# Interface mutations in a minibinder against an ABC transporter substrate-binding protein

The target is an ABC transporter substrate-binding protein from Pseudomonadota.

Target sequence: MGVHSHLADGIKQQLDGLLAMKPGATRIGVLFNPENKTHLRLLELWKSSAAAKHVQVVEMRVTKAADLDAALKTALAEKTDLAIGLLGADTYAIRKEIAENAAKQRLPIVMDTPGSYTDMGGVATLGVDIVPLYREGAIKQMVPMLEGKRPSDLAWIGPGRISAKFNGEVVRSFGLTAD

Starting binder sequence: MSLLEIAREVAKILESGTKEALEEIARKFPKYFRAFNILVYRIMGGIDDVKEFIKYFKHATQAIIEYAEKKEAESQ

Modelled complex:
């Protein structure tokens, strides 16, 4: 049972969503914390998924909010079409600063994590709905484990469905498509 | 203790939203805590942030409470 195939399927759906927002995009920024091992794993999957569609990943290394200005300037110099901020507390904690820098420097940045990003002037969230996965997994994985079944004997949990939320005014301000 | 009783106690401990709550659950309900850690690994490979970990732990535990309540009602 492979953790990589769950993540890869979700990333493929997110990539399709980004390409639908900006048809013809060839350079997609991935905003990540290089000190976060989960982000490093996700970044590699993003590179593999993007390469399959002839899309380049532009690395946007952000450990803290102060890194955002330089990271966006570099991404724009690399002609990044739009970007996605990876799942997790690191990027969620600075979501307001991400929205502000995106607007100021005119680089659309989508967030993986649903939540208040679009209410803060973020263009969109485009992420796997993680809460239902944890609720279903509690029943299909944790309960059997607590009843004595070995984890290796349990079927894997597939990726959740992609959910999207848009700020229409911000979408229009960037000239993107929302659907 | 029944699954329902365990899950309700875990939910109560999680209300504080602190790392100390996780330490208490690991001590009092080690099999429950291990099962959730395995679930975290299978869904997303790990969670570094304590608040994010607790968020999903609460959702998983609430689902178990609902499941266990339904099973006990069906046994009457």
């Amino acid at each position: 049972m492979g953790v990589h195939s769950h993540l890869a399927d979700g990333i493929k759906q997110q990539l399709d969503g980004l390409l639908a927002m900006k048809p013809g995009a060839t350079r997609i920024g991935v905003l990540f914390n290089p000190e976060n091992k989960t982000h490093l794993r996700l970044l590699e999957l993003w590179k593999s998924s993007a390469a399959a569609k002839h899309v380049q990943v532009v690395e946007m290394r952000v450990t803290k909010a102060a890194d955002l200005d330089a990271a966006l300037k570099t991404a724009l110099a690399e002609k990044t079409d739009l970007a996605i901020g990876l799942l997790g507390a690191d990027t969620y904690a600075i979501r307001k600063e991400i929205a502000e820098n995106a607007a100021k420097q005119r680089l659309p940045i989508v967030m993986d994590t649903p939540g208040s990003y679009t209410d803060m002037g973020g263009v969109a969230t485009l992420g796997v709905d993680i809460v239902p996965l944890y609720r279903e997994g509690a029943i299909k994985q944790m309960v059997p484990m607590l009843e004595g079944k070995r984890p290796s004997d349990l079927a894997w949990i597939g990726p959740g469905r992609i959910s999207a939320k848009f700020n229409g005014e911000v979408v229009r301000s960037f000239g993107l498509t929302a659907d | 203790m029944s699954l329902l009783e365990i899950a309700r106690e875990v939910a109560k401990i999680l209300e504080s939203g602190t790392k100390e709550a996780l330490e208490e659950i690991a001590r009092k309900f080690p099999k429950y805590f291990r099962a959730f850690n395995i679930l975290v690994y299978r869904i997303m490979g790990g969670i570094d942030d304590v608040k994010e970990f607790i968020k999903y732990f609460k959702h998983a535990t609430q689902a178990i409470i609902e499941y266990a309540e339904k099973k006990e009602a069906e046994s009457q």

All structures and binding effects described here are computed predictions, not measurements.

## Helix 4 and the approach to it

Trial 1 introduces G46H and Y56I into the template, the best design so far, which here is the starting binder. Gly46, in the loop between binder helices 3 and 4, grazes target Thr38, while Tyr56 in helix 4 rests against target Ile130, Val131 and Tyr134. Taken as a pair, the mutations appear binding-neutral in the prediction, and the template stands. His46 finds no lasting partner, and binder Ala35 loses target Met145. Ile56 gives up Val131 but keeps Ile130 and Tyr134, suggesting that a smaller hydrophobic group can serve this patch.

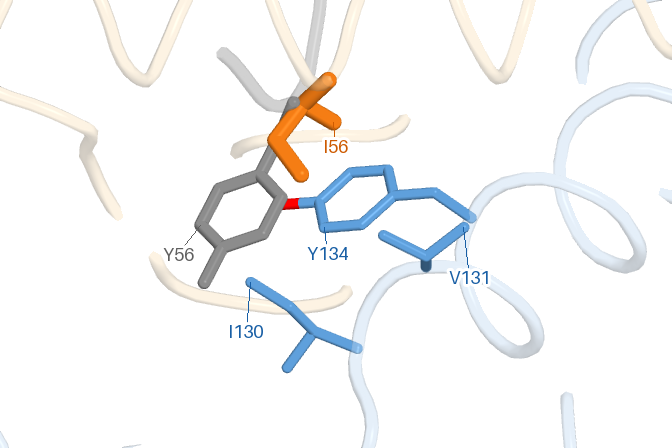
Y56I beside target Ile130, Val131 and Tyr134, with the old side chain gray, the new one orange and target residues blue. Dashes in these pictures mark polar contacts in a single prediction; the text counts only contacts that most of the models share.

Trial 2 combines G46Q, at the glycine near target Thr38, with E66D, at a glutamate that forms a salt bridge with target Arg135. For binding to the target, the pair is predicted to be neutral, and it is not kept. Neither new residue holds a contact. Aspartate retains the charge but is probably too short for the bridge, which seems to contribute little.

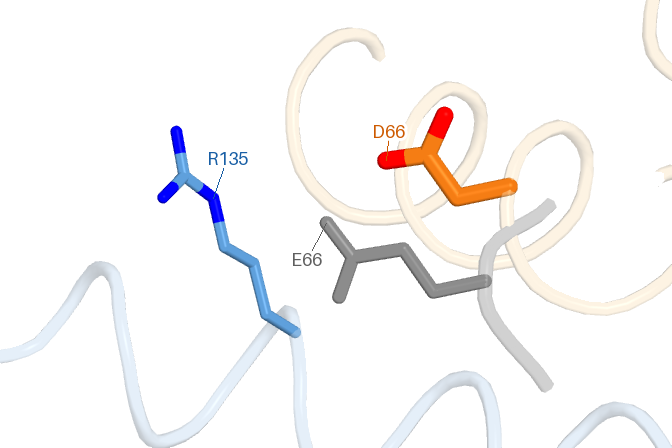
E66D with target Arg135.

Trial 3 tests M44Q and E52D. Met44, at the end of binder helix 3, lies against target Tyr134 and makes a backbone hydrogen bond to target Arg41; Glu52 only brushes target Ala89. In this variant, the modelled interaction with the target is preserved, leaving the template unchanged. Gln44 contacts target Ile130 and Tyr134 and hydrogen-bonds to the latter, while Asp52 bonds to the Ala89 backbone. The loss of the Arg41 bond may offset these gains.

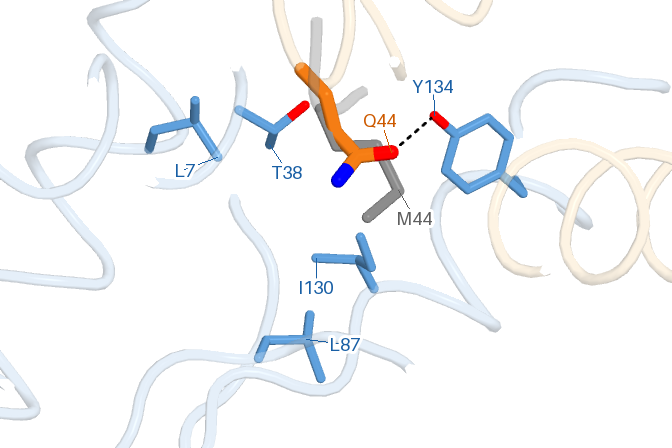
M44Q among target Leu7, Thr38, Leu87, Ile130 and Tyr134.

Trial 4 pairs G46L, again near target Thr38, with H59I, where the histidine touches target Val131. With both introduced, the predicted affinity holds steady, and neither is retained. Leu46 meets target Lys37 and bonds through its backbone to Thr38. Ile59 reaches Val131 and target Arg135, but binder Tyr56 loses Val131. The added contacts bring no evident benefit.

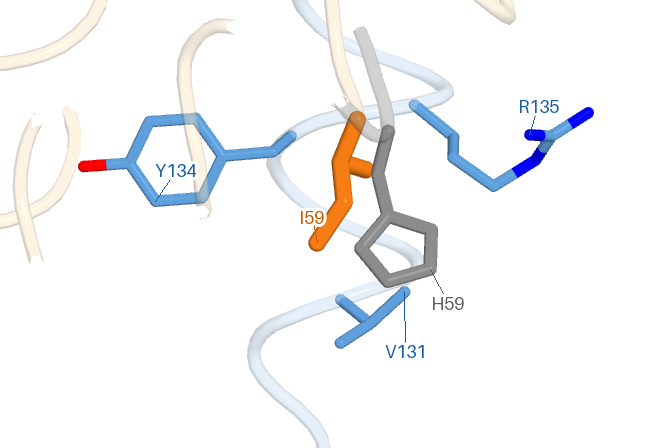
H59I beside target Val131, Tyr134 and Arg135.

## Helix 3 and the adjoining loop

Trial 5 makes A35P and G45A. Binder Ala35 sits against target Met142, Met145 and Leu146, and Gly45 skims target Arg41. Applied to this binder, the mutations are predicted to be neutral for binding, so the template remains. Pro35 keeps the same neighbors, probably because it too is compact and nonpolar, although proline often strains helices. Ala45 touches target His4 and makes a backbone hydrogen bond to Arg41. Binder Gly46 and Asp48 gain bonds to target Thr38 and Lys37, respectively, while binder Leu3 loses target Val143.

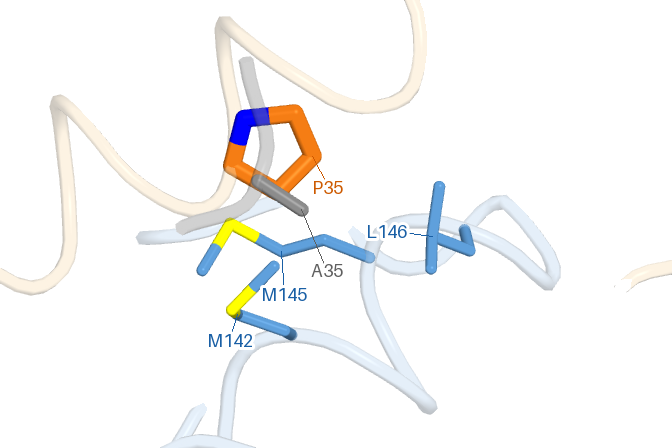
A35P against target Met142, Met145 and Leu146.

Trial 6 introduces I43T and I47L. Binder Ile43 contacts target Leu133 and Tyr134, whereas Ile47 only grazes Tyr134. Taken together, they appear binding-neutral in the model and are set aside. Threonine, branched like isoleucine, preserves both contacts, and Leu47 merely brushes target Thr38. Binder Arg42 gains a bond to the backbone of target Leu154 but stops resting on Pro151, and binder Asp49 nears the like-charged target Asp90. These shifts may cancel.

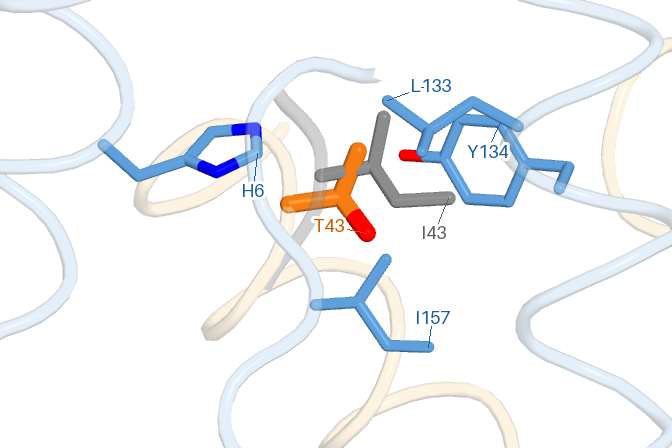
I43T with target His6, Leu133, Tyr134 and Ile157.

Trial 7 removes negative charge through D49I and E52Q. Binder Asp49 has no persistent partner, and Glu52 lightly touches target Ala89. For binding, the combination is computed to be neutral, and the template is unchanged. Ile49 just reaches target Tyr134 and Gln52 makes no stable contact, so both positions seem peripheral in this template.

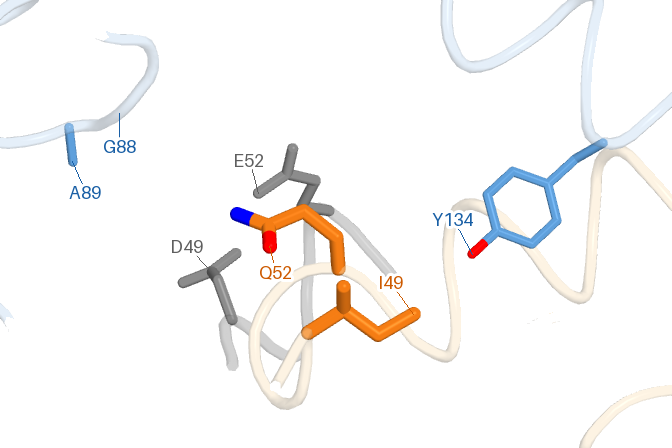
E52Q and D49I near target Gly88, Ala89 and Tyr134.

Trial 8 makes Y32F, at a binder ring lying against target Met142 and Leu146. In the Y32F variant, the predicted interaction is preserved, and the template keeps its tyrosine. Phe32 covers the same residues, implying that this nonpolar surface has little use for the hydroxyl.

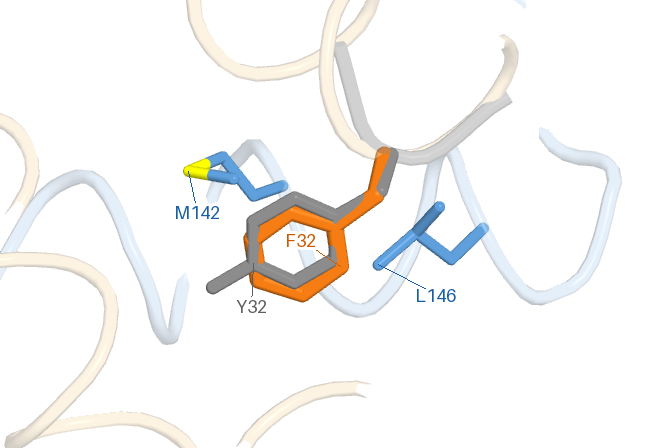
Y32F against target Met142 and Leu146.

## The surface around target Tyr134

Trial 9 combines M44Q with H59Y. Binder Met44 contacts target Tyr134 and bonds through its backbone to target Arg41, while His59 touches target Val131. With both introduced, the predicted affinity rises, and this variant becomes the template. Gln44 lies against target Leu87 and Tyr134, hydrogen-bonding to the tyrosine, and Tyr59 keeps Val131. Binder Gly45 takes over the Arg41 bond and Ile43 gains target Ile130, although Tyr56 loses Val131. Gaining a bond to Tyr134 without giving up Arg41 may help. However, M44Q was neutral alongside E52D and H59Y is untested alone, so neither can be credited separately.

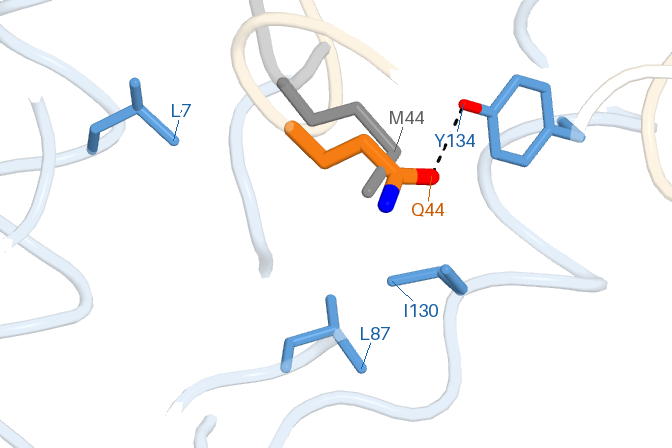
M44Q among target Leu7, Leu87, Ile130 and Tyr134.

## The loop and its flanking helices

Trial 10 makes D49Y, at a binder aspartate that touches target Ala89 in the new template. Applied to this binder, D49Y is predicted to be neutral and is not adopted. Tyr49 hydrogen-bonds to target Asn33 and Asp90 and leans on the latter. Polar bonds at an exposed edge may do little more than replace bonds to water.

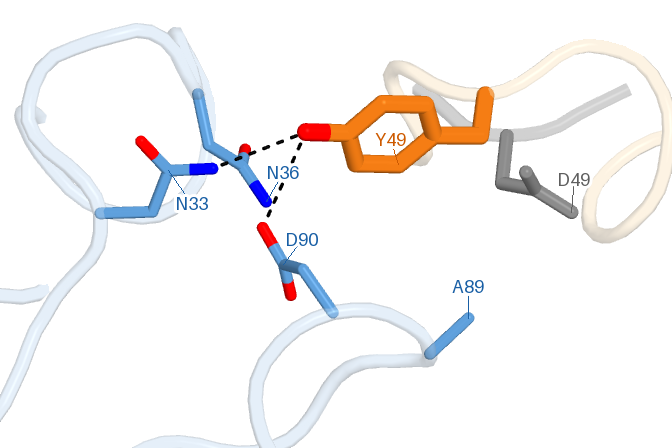
D49Y with target Asn33, Asn36, Ala89 and Asp90.

Trial 11 makes R42A. Binder Arg42 hydrogen-bonds to target Gln141 and the Pro151 backbone, and stretches across Pro151 and Trp156. Taken on its own, R42A appears binding-neutral in the prediction, and the arginine stays. Ala42 only skims target Val3 and Leu7, while binder Gln44 gains target Ile130. The contacts do not explain why so large a loss is tolerated.

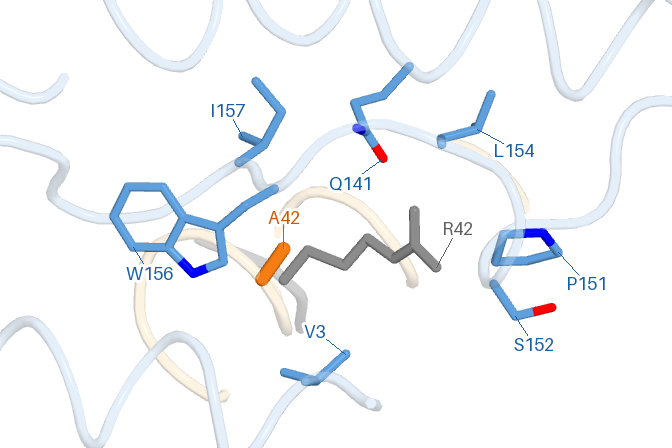
R42A near target Val3, Gln141, Pro151, Ser152, Leu154, Trp156 and Ile157.

Trial 12 joins G46Q with D48Y. Binder Gly46 grazes target Thr38 and Arg41; Asp48 touches target Asn36 and hydrogen-bonds to Thr38 and the Lys37 backbone. For binding to the target, the pair is predicted to be detrimental, and it is discarded. Both new residues make only glancing contact, and binder Gly45 loses its bond to Arg41. A bulky ring probably cannot reproduce the bonds of a short carboxylate. G46Q was tolerated alongside E66D on the earlier template, which points toward D48Y without isolating it.

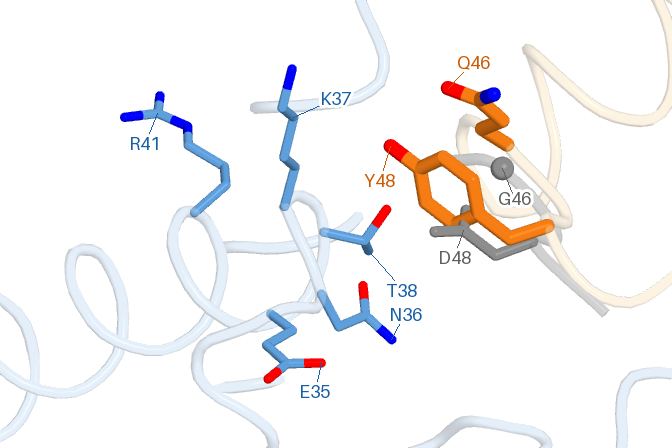
D48Y and G46Q facing target Glu35, Asn36, Lys37, Thr38 and Arg41.

## Along the target helix bearing Tyr134

Trial 13 makes Y56M, where the binder tyrosine now touches target Ile130 and Tyr134. In the Y56M variant, the modelled interaction is preserved, and the template stands. Met56 keeps both contacts and adds target Val131. As with Ile56, hydrophobic coverage seems to matter more than an aromatic ring.

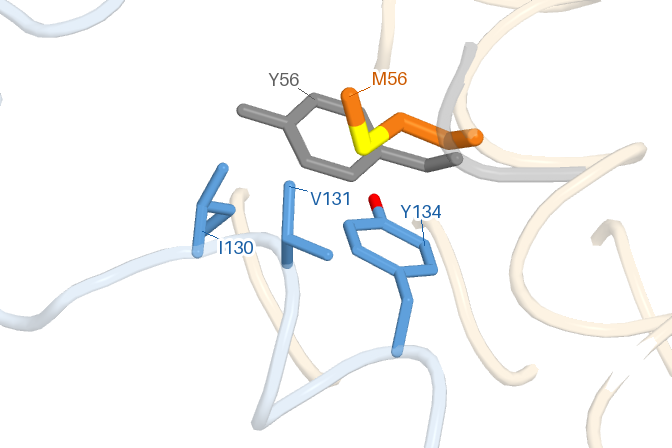
Y56M beside target Ile130, Val131 and Tyr134.

Trial 14 makes L39I, at a binder leucine nestled against target Tyr134, Gly137, Gln141 and Met142. With L39I introduced, the computed affinity holds steady, and leucine is retained. Ile39 has the same partners, suggesting that the hollow over Gly137 accepts either branching pattern.

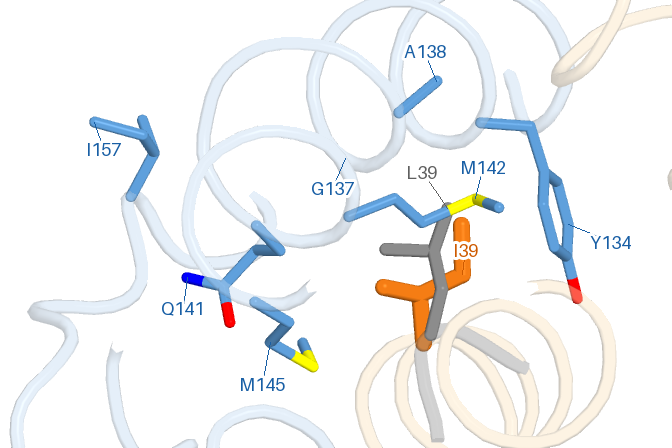
L39I among target Tyr134, Gly137, Ala138, Gln141, Met142, Met145 and Ile157.

Trial 15 makes A63Q, at a helix 4 alanine touching target Arg135. Applied to this binder, A63Q is predicted to be beneficial for binding, and it enters the template. Gln63 contacts both Arg135 and target Ala138. Binder Tyr59 now lies against target Tyr134 and Arg135 and hydrogen-bonds to the arginine, while Glu66 loses its salt bridge and Ile43 loses target Ile157. The longer side chain probably fills unused space and helps seat Arg135 beside Tyr59.

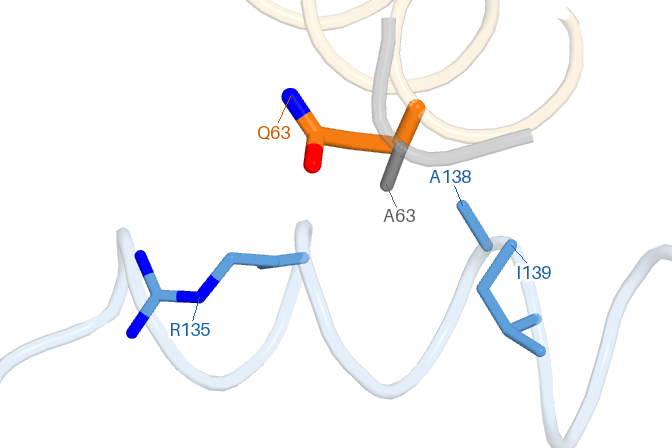
A63Q with target Arg135, Ala138 and Ile139.

## The interface as a whole

The best design carries M44Q, H59Y and A63Q. It is predicted to bind far better than the starting binder, with a confidently modelled interface.

Final binder sequence: MSLLEIAREVAKILESGTKEALEEIARKFPKYFRAFNILVYRIQGGIDDVKEFIKYFKYATQQIIEYAEKKEAESQ

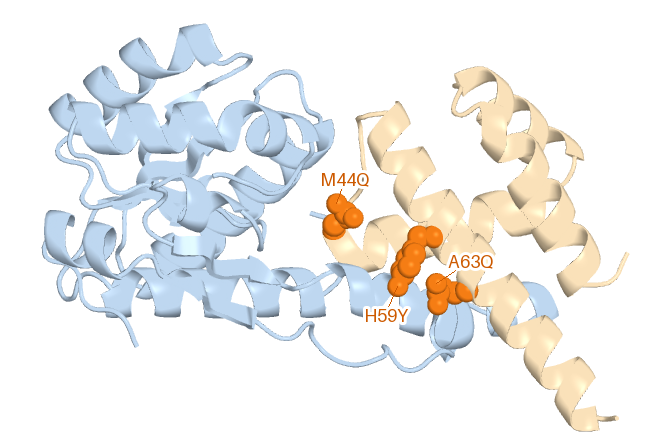
The final complex, with the target pale blue, the binder pale orange and side chains that differ from the start as orange spheres.

The predictions favor hydrophobic coverage of the target surface from Ile130 to Leu146. Binder Phe36, Leu39, Val40, Ile43 and Tyr56 gather around target Tyr134, while Leu3, Tyr32, Ala35, Ile38, Ile64 and Tyr67 cover the stretch containing Met142, Val143, Met145 and Leu146. Several of these are untested, but the alternatives tried suggest latitude: an aromatic ring at 32, a compact residue at 35, a branched one at 39 and 43, and a sizeable hydrophobic one at 56.

Around this core, the models favor neutral polar side chains that also pack well. Binder Gln44, bonded to target Tyr134, is favored together with Tyr59, and Gln63 joins that tyrosine around target Arg135. In the loop, they favor keeping Asp48 against target Lys37 and Thr38, along with the Gly45 backbone bond to target Arg41.

The change to avoid is added bulk at binder positions 46 and 48 together, particularly a ring in place of the aspartate. Extra contacts at 46, 49 and 52 bring no predicted gain in the variants tried, and the Arg42 hydrogen bonds and Glu66 salt bridge appear dispensable.